# Design review of a minibinder against pea mitochondrial heat shock 22 kDa protein

Target, the small heat shock protein domain from Pisum sativum: VLSAASRRGWDARETEDALFLRLDMPGLGKEDVKISVEQNTLTIKGEEGAKESEEKEKSGRRFSSRIDLPEKLYKIDVIKAEMKNGVLKVTVPKMKEEERNNVINVKVD

Starting binder, 94 residues: SKMSKKAEKLKDELEDLLDKFLKASKKERKKIFKEIKKLLLEIGKAMLEDGVMEDGNYMFLHFKNGHLVAAARVFITPDGELEVDFPEEFLKLQ

Predicted structure:
């Protein structure tokens, strides 16, 4: 626990195609993590032993991240996440430049 | 998530300070960086008062013109203290 908290256990980087987030959550599996998006706000929460009894609730580690994504730049409908070996990787695809264009062509007869 | 108006105002201040940092000379960046760390700790304290830091971590991403330009995290150590950290790429800017 100390090692995870004292090490840099996260990363955020962006390519032309996507925003990539990595969060180290040692000891957590995919069933311990909830990811939601509301109005371009991405919320990532993890709790070790979240499905266990109430007696174990306070013994588990908790993780929380909130990310406010800019409007019209990301495809929030197709955010993907993978939990493997205590590492959560989230991919937020970017809209391509042509998809961000709001030009409407009007036909002329 | 349940962030107070106080925490939201501090977050707005952080965004302005990050913009100032990115535009500053390297000499000025070291001073502004200390202010950024202080402000992140203030945000963490406000979030503790709001009950949102019980999860142990908060990650802040800053975007400009559709691009990620800064990232930071405030978190609670096992000793109960607030600490901040940054990706290596951001640390190289100072």
């Amino acid at each position: 626990v100390l090692s995870a908290a004292s090490r840099r256990g996260w990363d955020a980087r962006e390519t032309e195609d996507a925003l990539f987030l990595r969060l180290d959550m040692p000891g957590l599996g995919k069933e311990d993590v909830k990811i939601s998006v509301e109005q371009n706000t991405l919320t990532i929460k993890g709790e070790e032993g979240a499905k266990e009894s109430e007696e174990k609730e306070k013994s588990g580690r908790r993780f929380s991240s909130r990310i406010d994504l800019p409007e019209k730049l990301y495809k929030i409908d197709v955010i993907k996440a993978e939990m493997k070996n205590g590492v959560l990787k989230v991919t937020v695809p970017k809209m391509k430049e042509e998809e961000r264009n709001n030009v409407i062509n009007v036909k002329v007869d | 998530s349940k962030m107070s108006k106080k925490a939201e105002k501090l977050k707005d201040e952080l965004e302005d300070l990050l913009d100032k940092f990115l535009k500053a000379s390297k000499k000025e960046r070291k001073k502004i960086f200390k202010e950024i760390k202080k402000l992140l700790l203030e945000i963490g304290k406000a979030m503790l008062e709001d009950g949102v830091m019980e999860d142990g971590n908060y990650m802040f991403l800053h975007f400009k013109n559709g691009h990620l330009v800064a990232a930071a995290r405030v978190f609670i150590t096992p000793d109960g203290e607030l600490e901040v950290d940054f990706p290596e790429e951001f640390l190289k800017l100072q």

The site centres on two target strands, one bearing Trp10, Ala12 and Glu14, the other running from Arg62 to Asp68 and leading into a loop with Pro70 and Tyr74. The binder meets this mixed hydrophobic and charged surface mainly through three strands of its own. All structures and binding effects here come from computation, not measurement.

Target residues are always marked as such, and all others are the binder's. Each variant is built on and compared with the working design, initially the starting binder, and its substitutions carry forward only where stated.

## S1L+Y58E

Ser1 hydrogen-bonds to target Arg66, and Tyr58, on the first strand, lies against the same arginine. Replacing both is expected to reduce affinity slightly. Glu58 forms a salt bridge with that arginine but sits near the negative charge of target Asp68, while Leu1 loses the hydrogen bond. These costs may narrowly outweigh the new bridge.

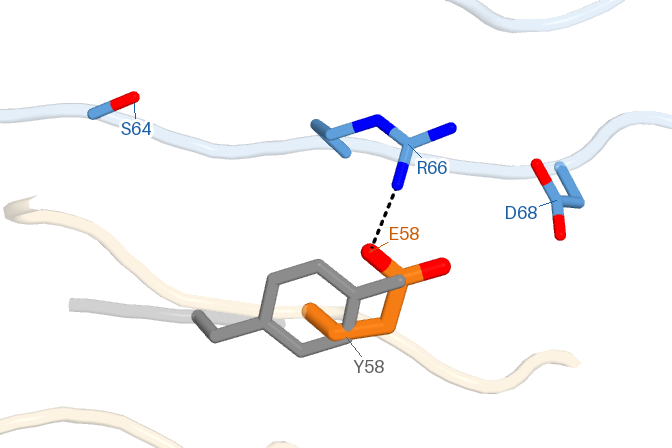
Y58E beside target Ser64, Arg66 and Asp68, with the old side chain gray, the new one orange and target residues blue. Each close-up shows one of several predicted models, with close polar atoms joined by dashes; a bond that most other predictions lack is treated as absent in the text.

## M59K+F63L

On the first strand, Met59 rests against target Trp10, Ser65 and Ile67, and Phe63 against target Pro70 and Tyr74. Expected affinity falls sharply, and the binder can no longer be placed reliably. Putting a charge among hydrophobic groups and removing an aromatic ring are both plausible causes.

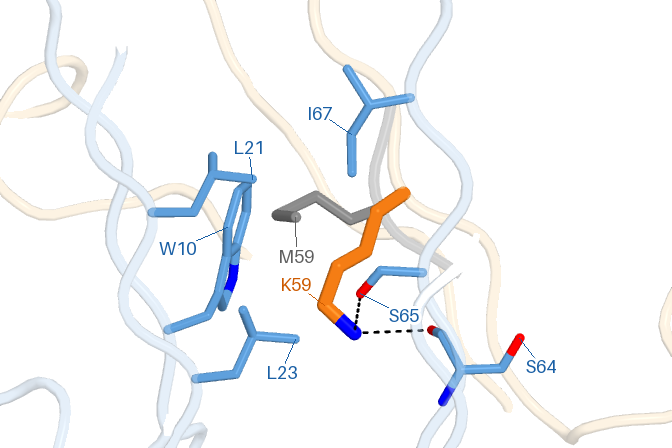
M59K with target Trp10, Leu21, Leu23, Ser64, Ser65 and Ile67.

## L68Y+A71W+P78M

On the second strand, Leu68 covers target Ala12, Arg13 and Glu14, with a backbone hydrogen bond to the last, and Ala71 meets target Trp10. Pro78, in a loop, has no lasting contact. Predicted affinity is essentially unchanged.

The binder shifts, and Trp71 reaches target Ala12, Leu19, Leu21 and Ile67. However, Tyr68 retains only packing with target Glu14, and Lys11 loses its salt bridge to target Asp68. Gains and losses appear to cancel.

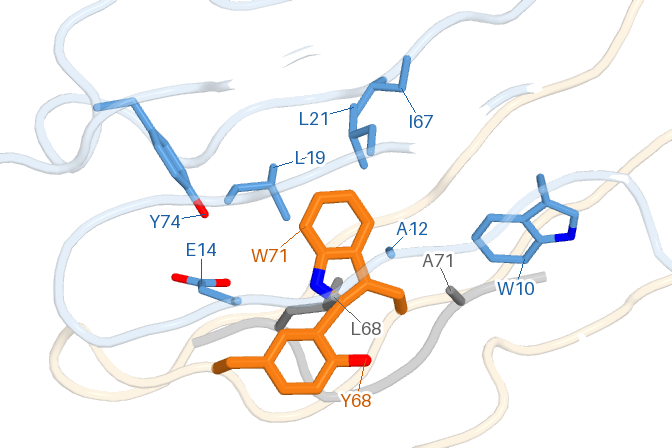
A71W and L68Y with target Trp10, Ala12, Glu14, Leu19, Leu21, Ile67 and Tyr74.

## D55G+F75R

Asp55, on the first strand, forms a salt bridge with target Lys45, while Phe75, on the second, makes no consistent contact. The pair is expected to enhance affinity and enters the working design.

Gly55 only brushes target Arg62, Phe63 and Ser64. Elsewhere, Pro87 and Glu89 engage target Arg8, and Phe90 meets target Trp10. Glycine may let the strand settle more comfortably, though its share cannot be separated from that of Arg75, which stays off the interface.

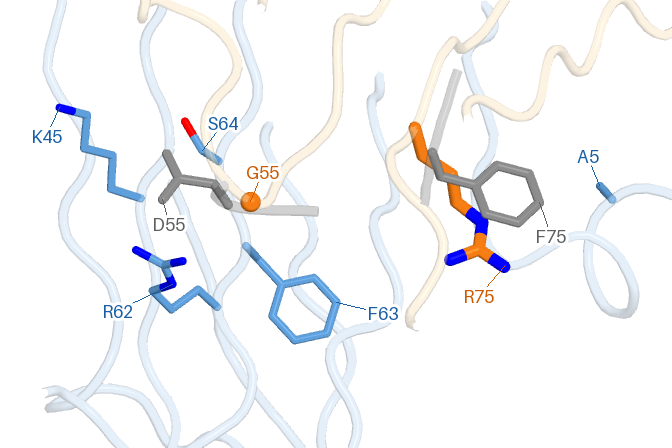
D55G and F75R with target Ala5, Lys45, Arg62, Phe63 and Ser64.

## G56Q+D85I

Gly56 grazes target Ser64, and Asp85, on the third strand, both leans on and hydrogen-bonds to target Trp10. A large reduction in affinity is expected, with no dependable model of the complex. Isoleucine cannot supply the side-chain hydrogen bond, and glutamine may crowd the first strand.

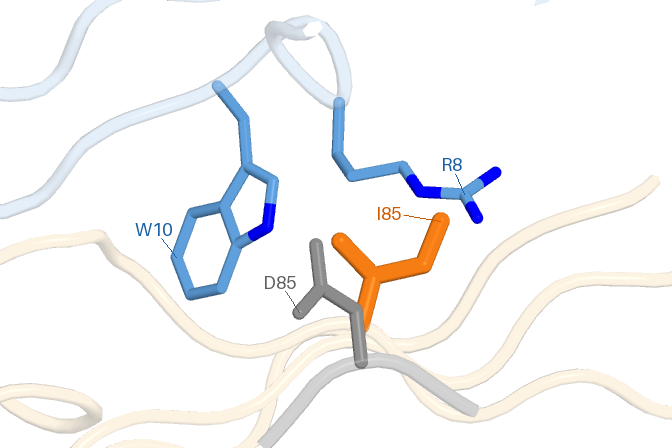
D85I with target Arg8 and Trp10.

## M3I+P87T

Both positions lie in loops, Met3 against target Arg66 and Pro87 against target Arg8 and Trp10. This variant is expected to enhance affinity and becomes the working design.

The new side chains keep the same partners. Ser1 gains a backbone hydrogen bond to target Arg66 and Glu88 reaches target Ala4, but the recent Glu89 and Phe90 contacts disappear. This exchange does not clearly explain the gain.

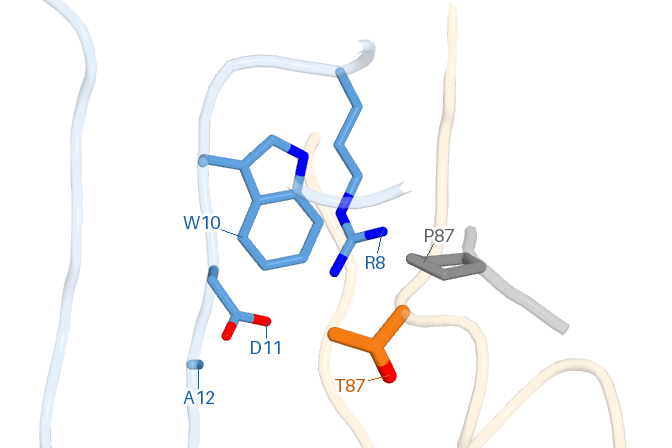
P87T with target Arg8, Trp10, Asp11 and Ala12.

## F63Y+R73N+T87S

Phe63 sits against target Pro70 and Tyr74. Arg73 hydrogen-bonds to the backbone of target Arg8 and contacts target Trp10, while Thr87 touches both. Predicted affinity rises, and all three substitutions carry forward.

Tyr63 preserves the ring's contacts, adds target Leu73 and hydrogen-bonds to target Tyr74. Asn73 stays on target Trp10, and Ser87 makes only light contact. Asn57 also gains a backbone-to-backbone hydrogen bond with target Arg66. The added hydroxyl and closer strand pairing are likely contributors, though no substitution is tested alone.

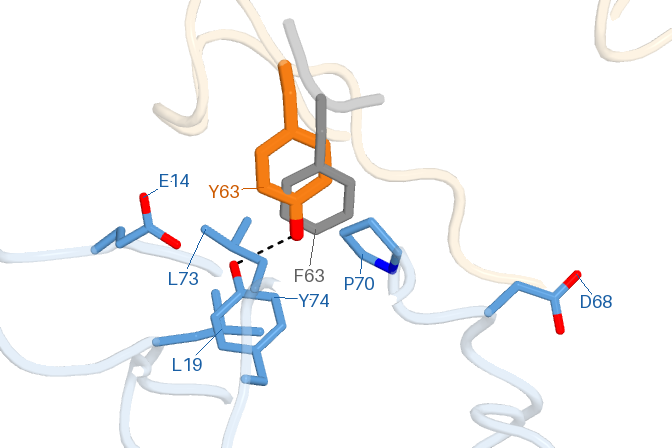
F63Y with target Glu14, Leu19, Asp68, Pro70, Leu73 and Tyr74.

## L61F+L68P

Leu61 contacts target Ile67, and Leu68 lies along target Ala12 to Glu14. These substitutions are expected to reduce affinity greatly. Phe61 moves onto target Ala12, Leu19 and Leu21, while Pro68 touches only target Glu14 and loses the backbone hydrogen bond. Proline lacks an amide hydrogen and suits strands poorly, a likely cause, although the bulkier Phe61 may contribute.

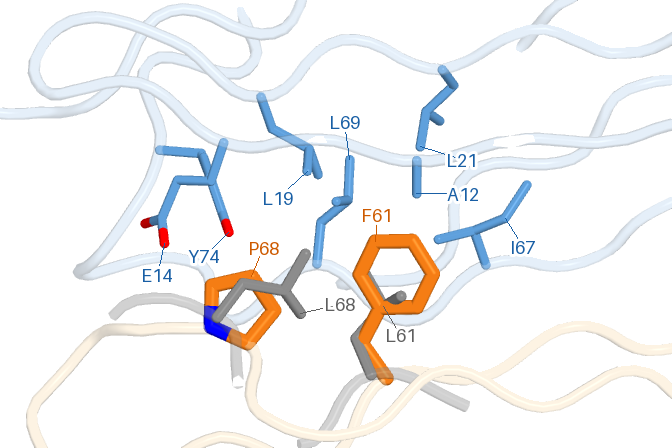
L68P and L61F with target Ala12, Glu14, Leu19, Leu21, Ile67, Leu69 and Tyr74.

## N73V+S87D

Asn73 rests on target Trp10, and Ser87 skims target Arg8 and Trp10. No appreciable change in affinity is expected. Val73 and Asp87 reproduce those contacts, suggesting that position 73 need not be polar. The aspartate forms no salt bridge with the nearby arginine.

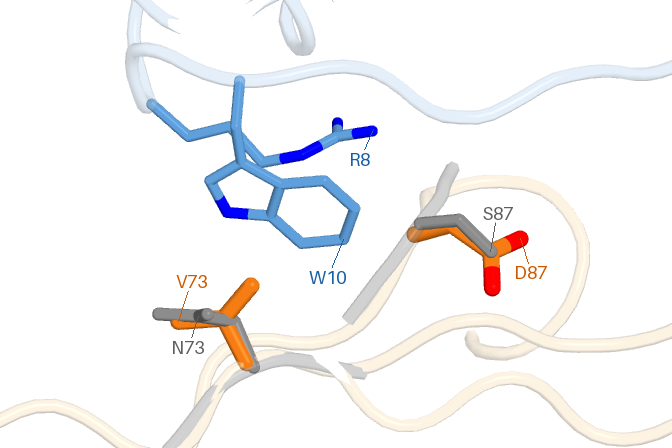
S87D and N73V with target Arg8 and Trp10.

## E8K+Y58Q

Glu8, in the first helix, has no regular partner. Tyr58 lies across target Arg66 and Asp68, hydrogen-bonding to the latter. Expected affinity stays about level. Lys8 remains uninvolved, while Gln58 hydrogen-bonds to both the side chain and backbone of target Arg66, apparently a fair trade for the tyrosine's contacts.

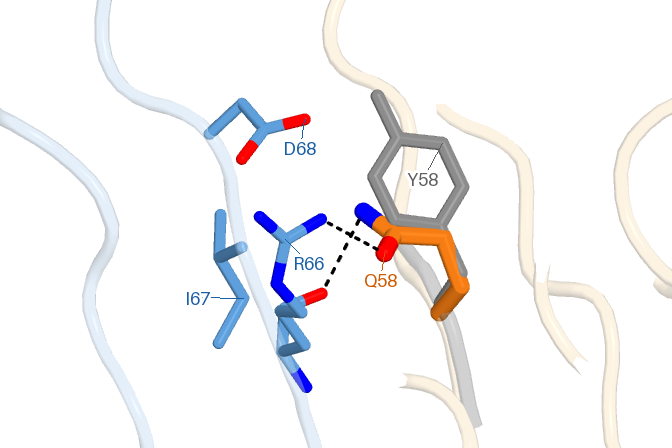
Y58Q with target Arg66, Ile67 and Asp68.

## I3M+Y58E+H67K

Tyr58 engages target Arg66 and Asp68, which Ile3 only brushes. His67, on the second strand, lightly contacts target Glu14 and Lys94. Together the substitutions leave predicted affinity about the same.

Met3 settles against target Arg66, Glu58 forms a salt bridge with it, and Lys67 forms another with target Glu16. Possible offsets are that Glu58 sits near target Asp68 and that Leu68 loses target Ala12.

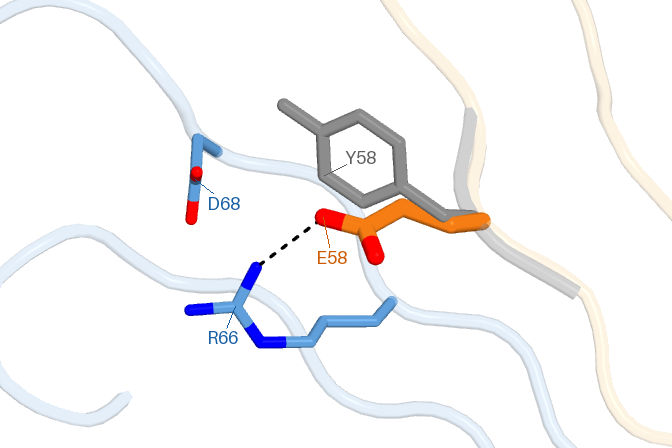
Y58E with target Arg66 and Asp68.

## K11H+G66L

Lys11, in the first helix, forms a salt bridge with target Asp68, and the loop residue Gly66 makes a backbone hydrogen bond to target Lys94. Affinity is expected to drop steeply. Both interactions give way to glancing contacts, and Asn57 loses contacts with target Ser64 and Ser65. Histidine is mostly uncharged, and leucine may distort a loop shaped around glycine.

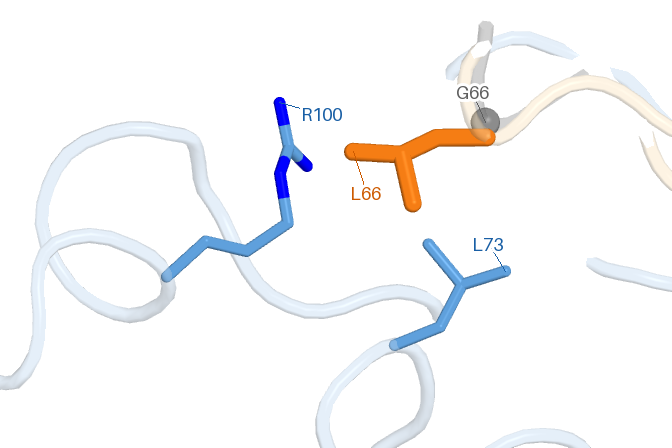
G66L with target Leu73 and Arg100.

## L41E+Y63S

Leu41, in the second helix, is off the interface, whereas Tyr63 nestles against target Pro70, Leu73 and Tyr74. The variant is expected to reduce affinity. Ser63 scarcely reaches those residues and loses the hydrogen bond, suggesting that a hydroxyl needs the ring to position it. Glu41 gains no target contact and might also unsettle the binder's fold.

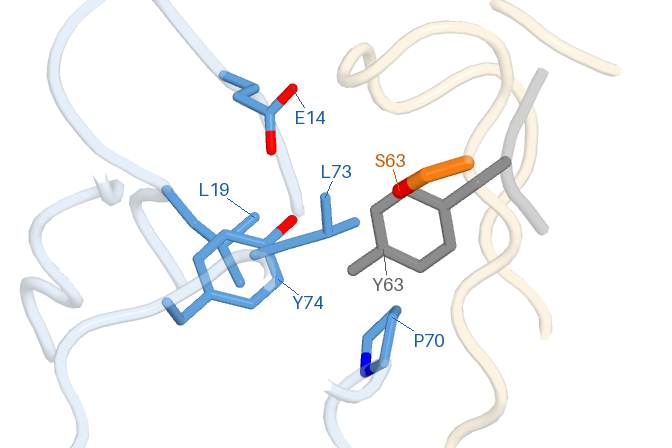
Y63S with target Glu14, Leu19, Pro70, Leu73 and Tyr74.

## I3M+D19N+Y63P

Ile3 grazes target Arg66 and Asp68, Asp19 in the first helix has no stable partner, and Tyr63 holds the target loop around Pro70. Predicted affinity is much reduced. Met3 meets target Arg66, but Pro63 keeps only a faint contact with target Pro70, and Asn57 and Tyr58 lose hydrogen bonds. Proline probably disturbs the strand as well as removing the ring.

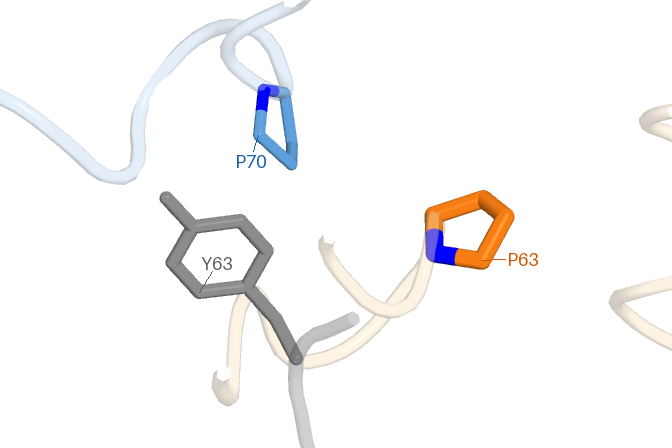
Y63P with target Pro70, the old binder overlaid on the new pose.

## K11I+G55D

Lys11 pairs with target Asp68, and Gly55 lies just within reach of target Ser64. A reduction in affinity is expected. Ile11 leaves the interface, and a new salt bridge from Asp55 to target Arg62 seemingly fails to compensate. Both comparisons at position 55 favor the design with glycine, though each includes another substitution.

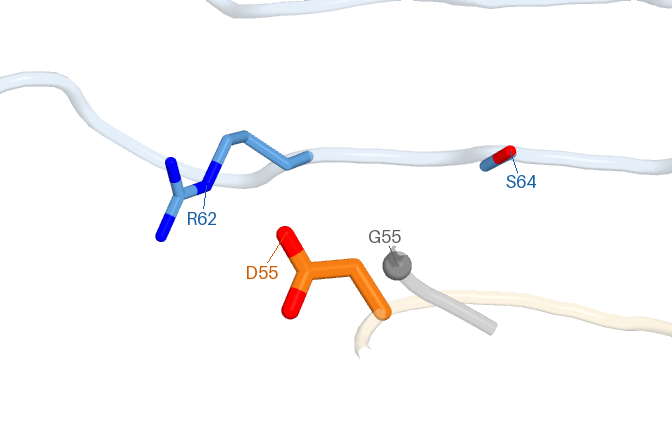
G55D with target Arg62 and Ser64.

## I3M+Y58E

Ile3 sits at the fringe of target Arg66 and Asp68, while Tyr58 covers both and hydrogen-bonds to the aspartate. This pair is expected to enhance affinity and joins the working design.

Met3 has no persistent contact. Glu58 forms a salt bridge with target Arg66, and Gly55 pairs backbone to backbone with target Ser64, which together may outweigh repulsion from target Asp68. The neutral I3M+Y58E+H67K variant differs only by H67K, so Lys67 appears to cancel the gain. The slight loss with S1L+Y58E may reflect Leu1 or the earlier background.

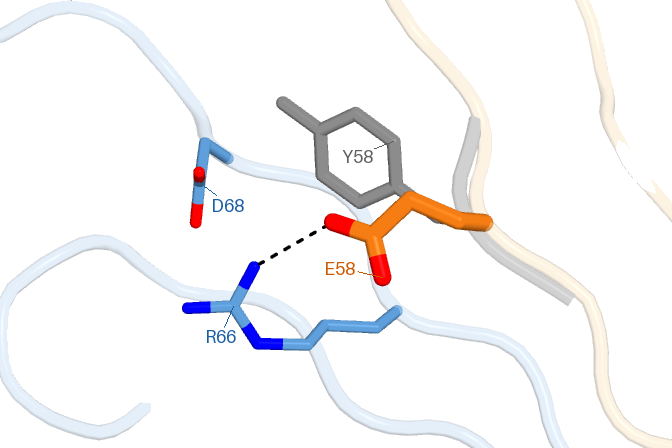
Y58E beside target Arg66 and Asp68.

## E54Q+E58Y

Glu54, in a loop, skims target Arg62, and Glu58 bridges to target Arg66. Removing both charges is expected to reduce affinity. Gln54 makes no lasting contact. Tyr58 recovers its hydrogen bond to target Asp68, but the salt bridge goes, as do backbone hydrogen bonds from Gly55 and Phe86. This supports glutamate at position 58 in this background without isolating it.

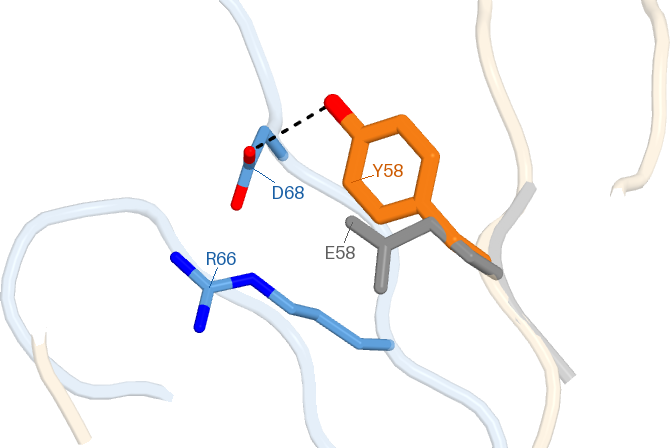
E58Y with target Arg66 and Asp68.

## M53I+S87T

The loop residues Met53 and Ser87 now rest on target Arg62 and Trp10, respectively. Expected affinity declines. Both replacements keep their partners, yet Asn57 loses hydrogen bonds to the backbone of target Ser64 and Arg66, and Gly66 loses its bond to target Lys94. The effect seems indirect, and since Thr87 appeared in an earlier gain, threonine cannot simply be blamed.

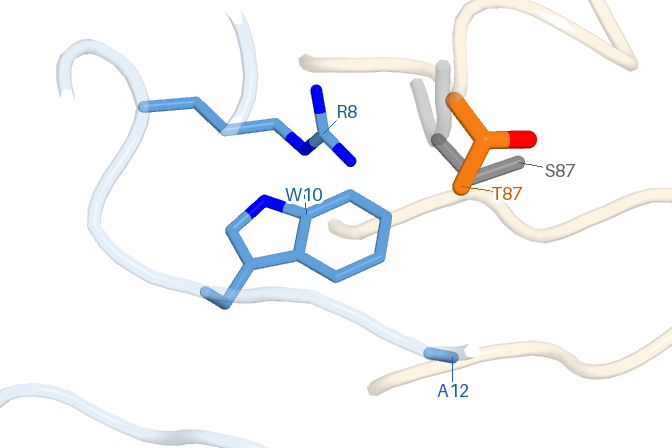
S87T with target Arg8, Trp10 and Ala12.

## Y63P+A72G+N73Q

Tyr63 contacts target Pro70, Leu73 and Tyr74. On the second strand, Asn73 lies against target Trp10, which Ala72 merely grazes. The combination is expected to reduce affinity severely, and no trustworthy binding arrangement emerges. Pro63 is again a likely cause, and Gly72 may further loosen the sheet.

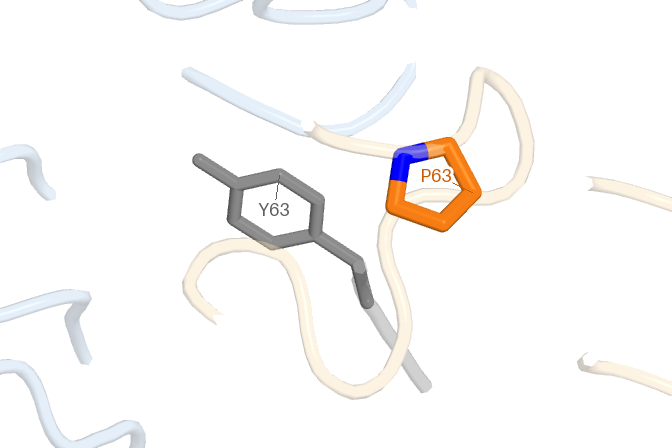
Y63P, with the old binder overlaid on the new pose and no target residue near enough to draw.

## The final design and what the target favors

The best design overall is the one produced by I3M+Y58E: SKMSKKAEKLKDELEDLLDKFLKASKKERKKIFKEIKKLLLEIGKAMLEDGVMEGGNEMFLHYKNGHLVAAANVRITPDGELEVDFSEEFLKLQ

It differs from the start by D55G+Y58E+F63Y+R73N+F75R+P87S, with position 3 back at methionine. Its predicted affinity is far higher, and its interface is modelled with confidence.

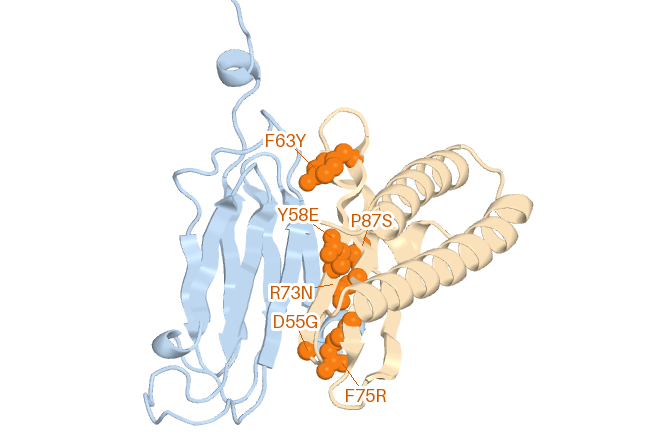
The final complex, with the target pale blue, the binder pale orange and side chains that differ from the start as orange spheres.

The predictions favor a binder strand that pairs with the backbone of target Ser64 and Arg66, here through Gly55, Asn57 and Met59. Along it, they favor hydrophobic side chains at 59 and 61 against target Ile67, and an aromatic ring at 63, with tyrosine able to hydrogen-bond to target Tyr74. Position 58 accepts tyrosine, glutamine or glutamate beside target Arg66, with glutamate apparently preferred in the final background.

Around that strand, the favored designs keep Leu68 along target Ala12 to Glu14, Gly66 near target Lys94, and lysine at 11. They surround target Trp10 with Met59 and the compact side chains of Ala71, Asn73, Asp85 and Ser87, allowing some latitude at 73 and 87.

The predictions argue against proline in the contacting strands, a charge at 59, loss of the ring at 63, lysine at 67, larger residues at 56 or 66, and a hydrophobic replacement for Asp85, although most of these warnings rest on combined substitutions. An added salt bridge does not reliably raise predicted affinity, and appears most useful when the strand pairing and hydrophobic contacts stay intact.